Side-chain swaps in a minibinder against a DUF1462 family protein

A tryptophan on a helix lay at the center of the binding site on the target, a DUF1462 family protein from Terrilactibacillus. The binder was a 74-residue helical miniprotein. All structures and outcomes here were computed, so statements about binding describe predicted interface quality and were never tested by experiment.

Target sequence: MELTVYGSEARCSSCVQAPSSRETMEWLEAAIRRKFMNANHSIRYVDIYSPISEQDMKYTEKIINDELFFPLIVANDTIIGEGMPNLKKIFQYIEKETDLFVSE

Starting binder sequence: SILKRSLAFFKAMFAYYKQLVLNGELSREAIEDLIKFLQEQKQYYKELDEENPSEDLDAIINFLDFFIFFLEKQ

This is the structural model for those sequences.
């Protein structure tokens, strides 16, 4: 499963700031690794002003137009978090998507 | 609510200490003491959440976990 974090870094990097999008992504990645010892999870960061694909542009355009807020967390074309993520909800999503291997 | 004010307090605390850390104005010992304090706070809110789960408690716990992670990387 691939998670994508869409974000932007603060313009004033020397100012006292709320958590950055990249700091949020690094924290989320560490939290997922601690909860799930599965190597199949990956996380990537996309700057909202430098989308890589047309699928990324779908989300980055909404953020630029103030329809969604960053950091935005997406997996399987589904928004699973917006702003500071709720780890319980993200873990529940991941568990459901990996339960396909439970035969019994 | 009291929990929303608590979250706002921790967010303000993060902004203050992030500035100090990035400016090199916080000693390693002070960072370690802060981590210990935040871990104690996180445990307190986790115990409250076990008794009466709420999204406001989840937000505080998640933010404190993030705050500790940030400091541990310094």
């Amino acid at each position: 499963m691939e998670l994508t974090v869409y974000g932007s870094e603060a313009r004033c990097s020397s100012c006292v700031q709320a958590p950055s999008s990249r700091e949020t992504m690094e924290w989320l990645e560490a939290a997922i690794r601690r909860k799930f010892m599965n190597a199949n999870h990956s996380i990537r960061y996309v700057d909202i002003y430098s989308p890589i694909s047309e699928q990324d542009m779908k989300y980055t355009e909404k953020i630029i137009n103030d329809e969604l807020f960053f950091p935005l967390i997406v997996a399987n074309d589904t928004i699973i978090g917006e702003g500071m993520p709720n780890l319980k909800k993200i873990f529940q999503y991941i568990e459901k998507e990996t339960d396909l291997f439970v035969s019994e | 609510s009291i929990l929303k004010r608590s979250l706002a307090f921790f967010k303000a605390m993060f902004a203050y200490y992030k500035q100090l850390v990035l400016n090199g104005e916080l000693s390693r010992e002070a960072i370690e003491d802060l981590i210990k304090f935040l871990q104690e706070q996180k445990q307190y809110y986790k115990e409250l959440d076990e008794e009466n789960p709420s999204e406001d408690l989840d937000a505080i716990i998640n933010f404190l976990d993030f705050f500790i992670f940030f400091l541990e990387k310094q």

At the start, the binder's third helix lay across that tryptophan, target W27, meeting it with N62, D65, F66 and F69, while F14 on the first helix rested against target A18 and P19. Binder K18 and K73 paired with target E23 and E26, and binder D49, E55 and D58 faced the target lysines K88 and K89. Each design was made by swapping binder residues in the running best, initially this sequence, and was compared with it.

F14→K + K18→R + K73→N scored far below the starting design. The lysine at 14 only grazed target Q17, where the ring had covered A18 and P19. Neither R18 nor N73 held a steady contact, so the salt bridges to target E23 and E26 went too. The drop could not be pinned on any one swap.

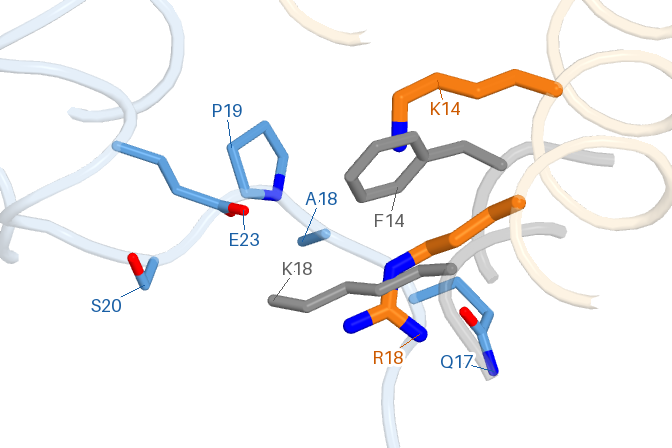
K18→R and F14→K near target Q17, A18, P19 and E23, with old side chains in gray, new ones in orange and target residues in blue. These views use one predicted model apiece and draw its polar contacts as dashes; only those that persist from model to model count as bonds in the text.

K73→D alone was predicted to weaken binding. The lysine had formed a salt bridge with target E26, and the aspartate put a negative charge beside that glutamate, probably turning attraction into repulsion.

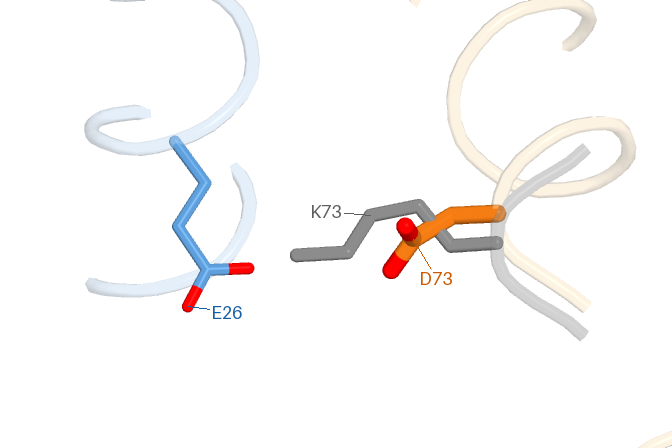
K73→D beside target E26.

A15→V + K18→P + F66→L was predicted to diminish binding sharply. The valine settled more fully against target V16 and Q17, but the proline gave up the salt bridge to target E23 and may have strained the first helix. The leucine still met target P19, W27 and M84, though it no longer reached E23.

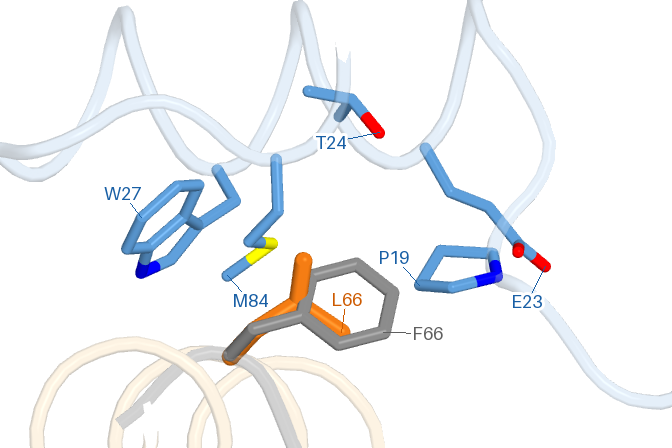
F66→L among target P19, E23, W27 and M84.

With F14→Y + E55→Q + F70→N, the design scored far below the running best. The tyrosine stayed on target P19 and hydrogen-bonded to E23, but left A18. Binder Q55 lost the salt bridge to target K89, and N70 merely brushed target E23. The new hydrogen bond apparently did not make up for the lost packing and charge pairing.

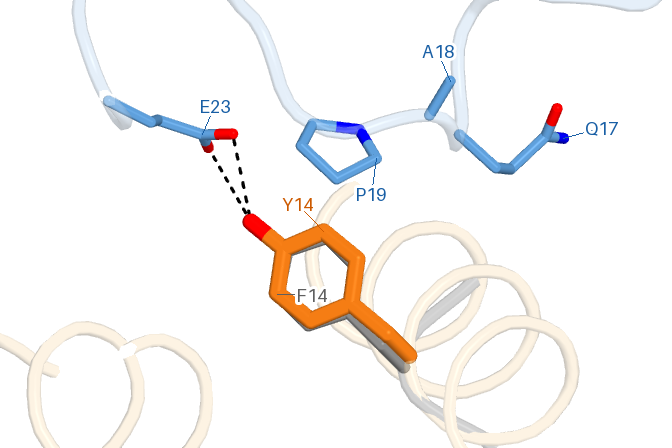
F14→Y near target A18, P19 and E23.

The single swap F69→K was predicted to weaken binding greatly. The phenylalanine had lain along the target helix over E26, W27 and A30, and with lysine there the binder could not be placed reliably. That patch seemed to need a broad nonpolar face, which a flexible, charged chain could not supply even with a glutamate nearby.

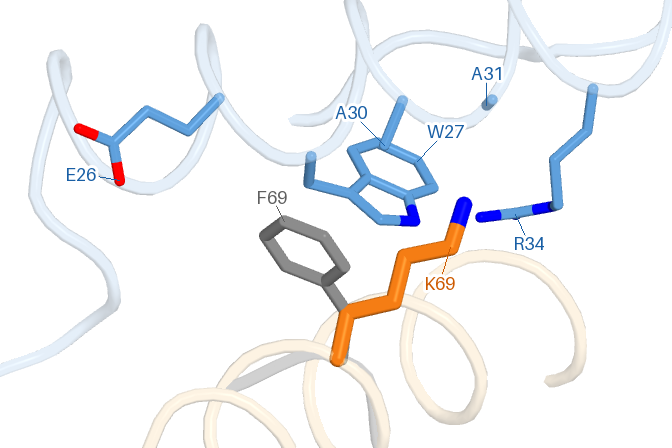
F69→K, laid onto the earlier design's pose, near target E26, W27 and A30.

D49→L + F63→L + K73→E scored far below the running best, and its position on the target was uncertain. Judging from the old contacts, the swaps removed an acid from target K88, took a ring away from target P19 and M84, and brought a like charge toward target E26. Any of these could have contributed.

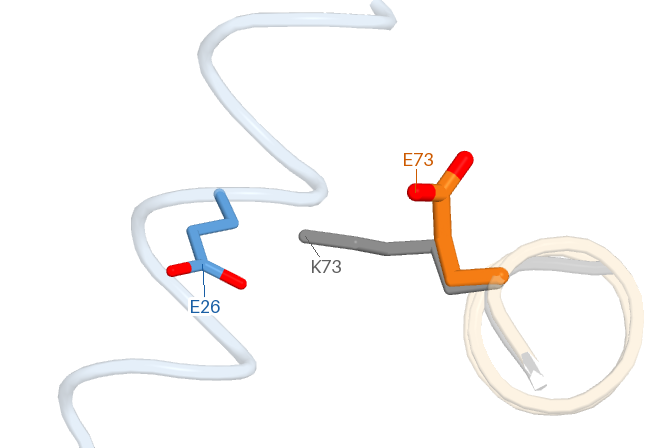
K73→E, superimposed on the earlier design's pose, beside target E26.

L26→F + Q41→E + N52→G left predicted binding about unchanged. None of these positions touched the target steadily before or after, which probably explained the tolerance, although some contacts shifted elsewhere. The starting design remained the running best.

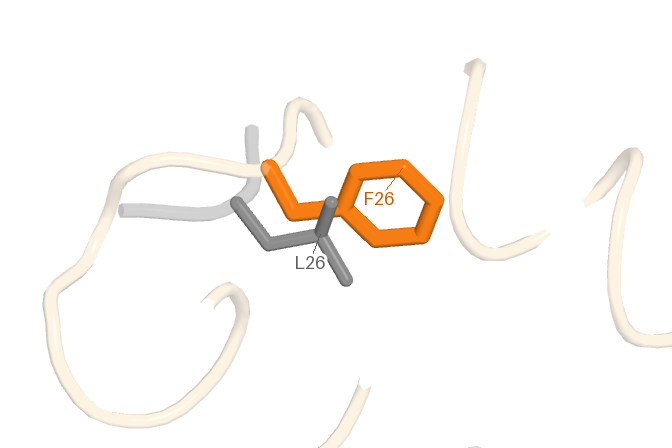
L26→F on the binder, with no target residue close enough to draw.

N62→T was predicted to diminish binding substantially. The asparagine had nestled against target W27 and L87 and hydrogen-bonded to the backbone of P85. Threonine kept W27, shifted its packing to target M84 and bonded to the L87 backbone, while binder F63 lost its hold on M84. A branched side chain may have fitted this helical position poorly, but the contacts did not clearly explain so large a loss.

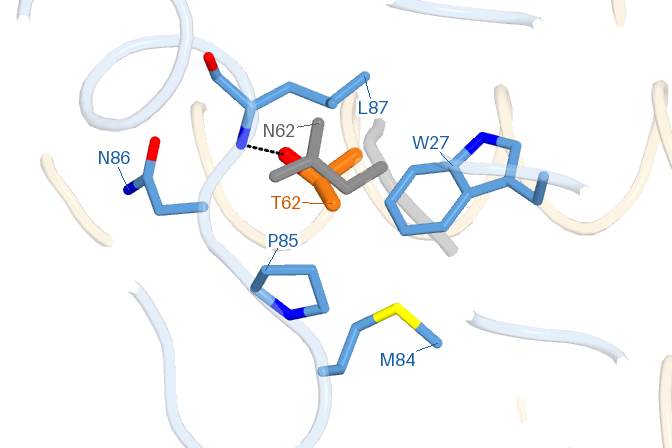
N62→T among target W27, M84, P85 and L87.

Q39→E + E47→S + N62→D scored above the starting design and became the running best, with all three swaps carried forward. Binder D62 kept the packing against target W27 and L87 and moved its hydrogen bond from the backbone of P85 to that of L87, as suits a carboxylate accepting from a backbone NH. Positions 39 and 47 made no steady target contact, so D62 was the likeliest cause, though it was not tested alone. Binder F63 lost target M84 here too, suggesting that this loss alone had not been the threonine's problem.

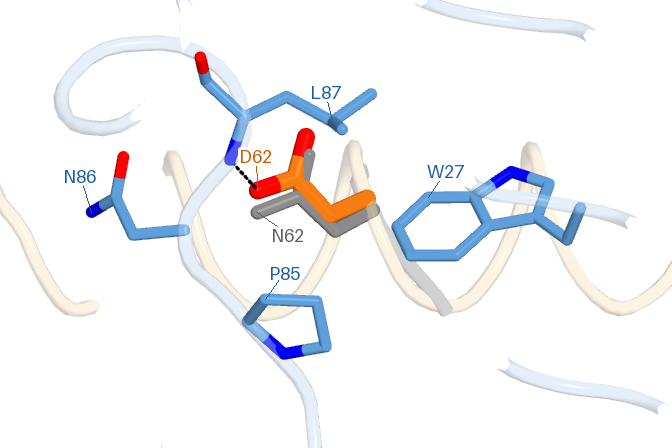
N62→D near target W27, P85 and L87.

D62→L scored far below the new running best. Leucine still lay against target W27 and L87 but could not make the backbone hydrogen bond, and the salt bridge from binder E55 to target K89 also disappeared. Nonpolar packing seemed insufficient next to a loop backbone that offered polar partners.

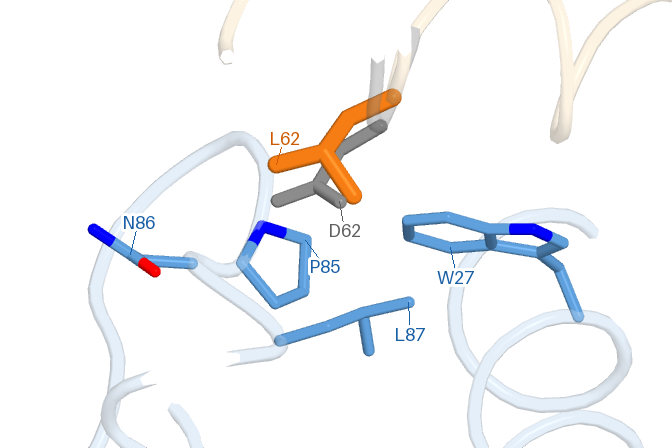
D62→L near target W27, N86 and L87.

E55→D made no appreciable difference to predicted binding and was not kept. The shorter acid still paired with target K89, suggesting that charge mattered more than reach here.

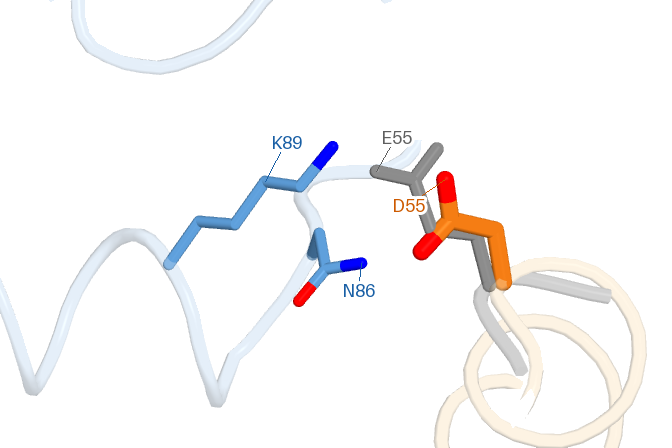
E55→D beside target N86 and K89.

A15→L + D58→W + F66→G was predicted to weaken binding severely, and no dependable arrangement of the complex emerged. Binder A15 had touched target Q17, D58 had paired with target K88, and F66 had spanned target P19, E23, W27 and M84. Glycine probably left a hollow in the middle of the interface, though the lost charge or the added bulk could also have hurt.

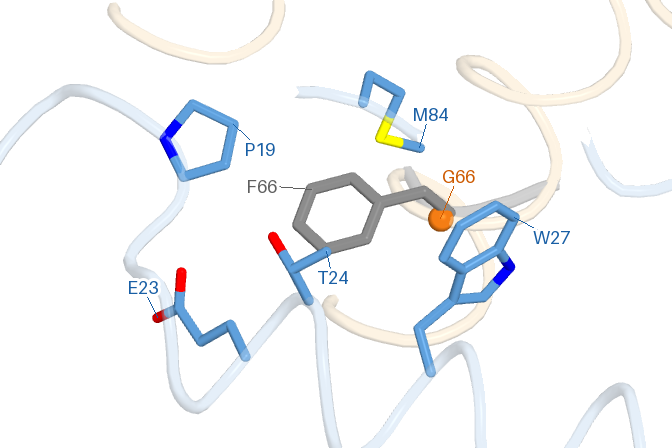
F66→G, laid onto the earlier design's pose, among target P19, E23, W27 and M84.

F14→K by itself scored below the running best. The lysine found no lasting partner in place of target A18 and P19. Neighboring binder K18 also lost its bonds to the target's A18 backbone and E23, so the ring may have both covered the proline and helped position K18.

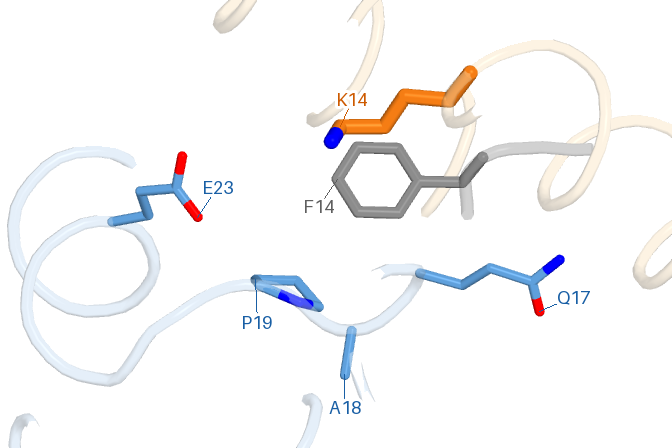
F14→K near target A18, P19 and E23.

For D65→I + F66→W + F70→H, the prediction was much weaker binding, with no trustworthy placement of the binder. Isoleucine could not reproduce the aspartate's hydrogen bond to target W27 or its salt bridge to target R34. Tryptophan may have been too large for the space between target P19 and W27, and histidine was more polar than the ring that had leaned on target E23. Their separate effects remained unknown.

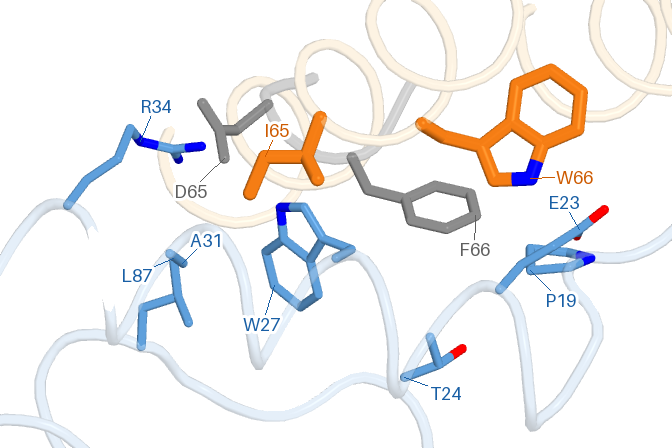
F66→W and D65→I, overlaid on the earlier design's pose, near target P19, E23, W27 and R34.

F14→V + F69→L + F70→M scored far below the running best and left the docking unresolved. The original rings had covered target A18 and P19 and the helix from E23 to A30. All the replacements were nonpolar, so aromatic size or shape probably mattered at one or more of these positions.

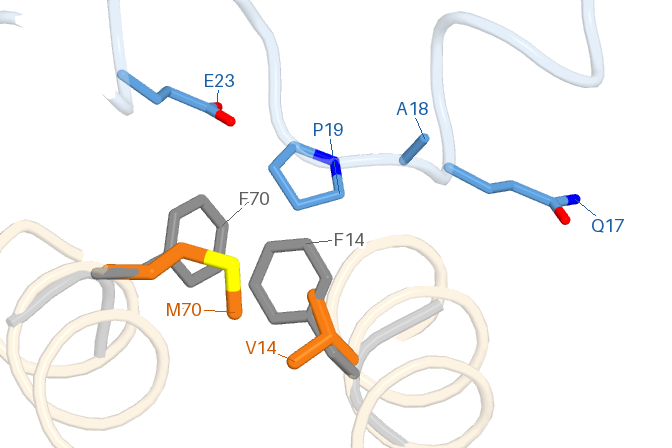
F14→V and F70→M, laid onto the earlier design's pose, near target A18, P19 and E23.

F14→S + E55→Y + D58→E was predicted to diminish binding greatly. Serine lost the packing on target A18 and P19, and tyrosine leaned on target K89 without the former salt bridge. Binder E58 preserved the pairing with target K88 and added a hydrogen bond to N86, which made the other swaps the likelier causes. Binder F70 also came away from target E23.

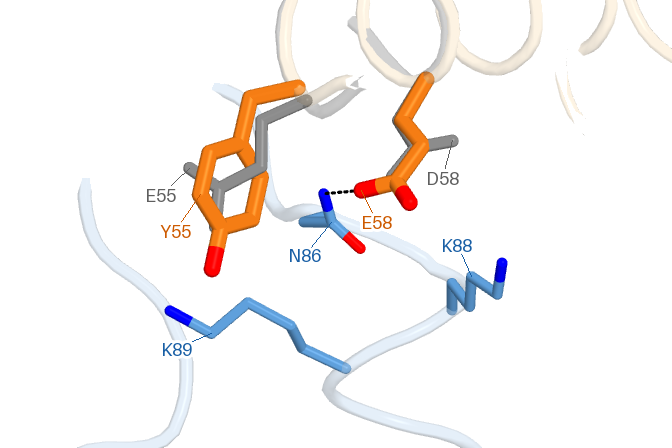
D58→E and E55→Y facing target N86, K88 and K89.

K18→R alone was predicted to boost binding, and it joined the running best. Arginine retained the salt bridge to target E23, the hydrogen bond to the V16 backbone and the packing on Q17. It gave up the A18 backbone bond and the V16 packing but gained a hydrogen bond to target Q17. Its broad guanidinium group may have linked the target's loop and helix better, despite the like charge of target R11 nearby. The same swap had appeared in the first design, where it made no steady contact, possibly because binder F14 was missing.

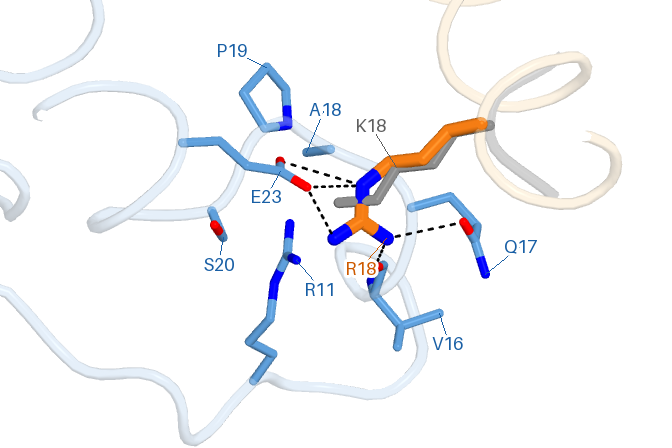
K18→R among target R11, V16, Q17 and E23.

E39→Q + D58→N + D62→N scored far below this running best. Binder N58 still touched target N86 and K88 but had no salt bridge. N62 returned its hydrogen bond to the target P85 backbone and lost W27, while binder R18 let go of target Q17. Position 39 had no steady target contact, so neutralizing the acids at 58 and 62 was the more plausible cause.

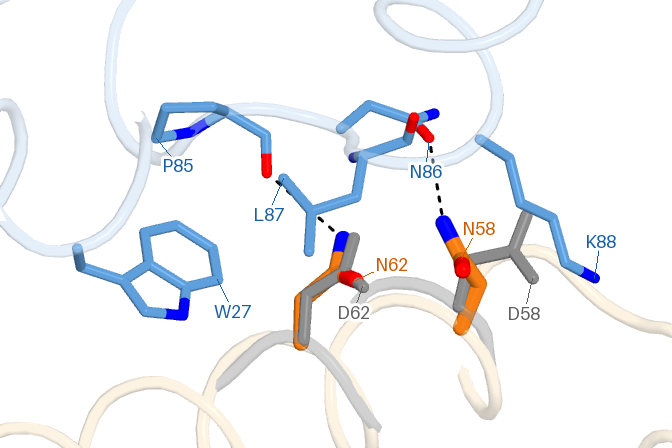
D62→N and D58→N near target W27, P85, N86, L87 and K88.

D49→Y + N52→D + D62→N was predicted to weaken binding. Tyrosine replaced the salt bridge to target K88 with a hydrogen bond, and binder D58 lost its grip on that lysine as well. N62 kept target W27 but neither packed against nor bonded to L87, and position 52 stayed out of contact. A looser hold on this target loop probably accounted for the decline.

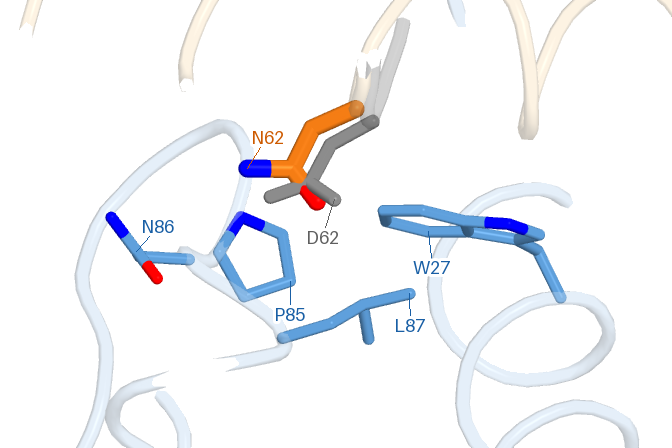
D62→N near target W27, P85, N86 and L87.

The best design overall carried K18→R + Q39→E + E47→S + N62→D. It scored above the start, and its interface was predicted with confidence.

Final binder sequence: SILKRSLAFFKAMFAYYRQLVLNGELSREAIEDLIKFLEEQKQYYKSLDEENPSEDLDAIIDFLDFFIFFLEKQ

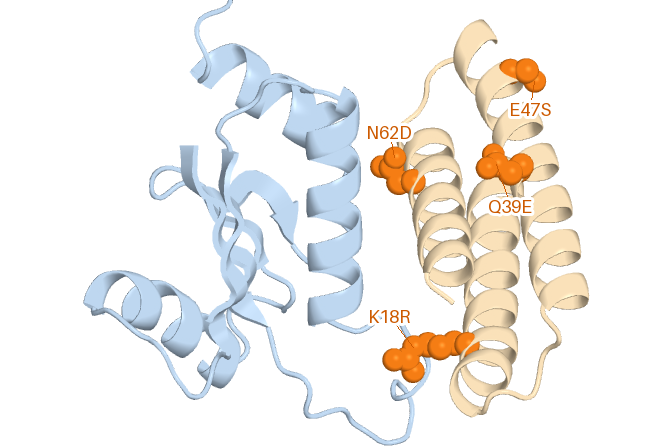
The final complex, with the target in pale blue, the binder in pale orange and the side chains that differ from the start as orange spheres.

The predictions favored a binder with a phenylalanine-rich center: F14 on target A18 and P19, F63 on M84, F66 between P19 and W27, F69 over E26, W27 and A30, and F70 on E23. Single swaps supported F14 and F69, while the evidence for the other rings came from combined swaps. At binder position 62 the preferred residue was aspartate, small, unbranched at its beta carbon and able to bond to the target L87 backbone. At position 18, with F14 present, arginine was favored over lysine for reaching target Q17 and E23.

Around that center, the predictions favored complementary charges: binder acids at 49 and 58 for target K88, either acid at 55 for K89, aspartate at 65 for W27 and R34, and lysine at 73 for E26, although 49, 58 and 65 were never changed alone. They disfavored an acid at binder position 73, lysine at 14 or 69, threonine or leucine at 62, and combinations that stripped away the rings or neutralized the acids facing the target's lysines.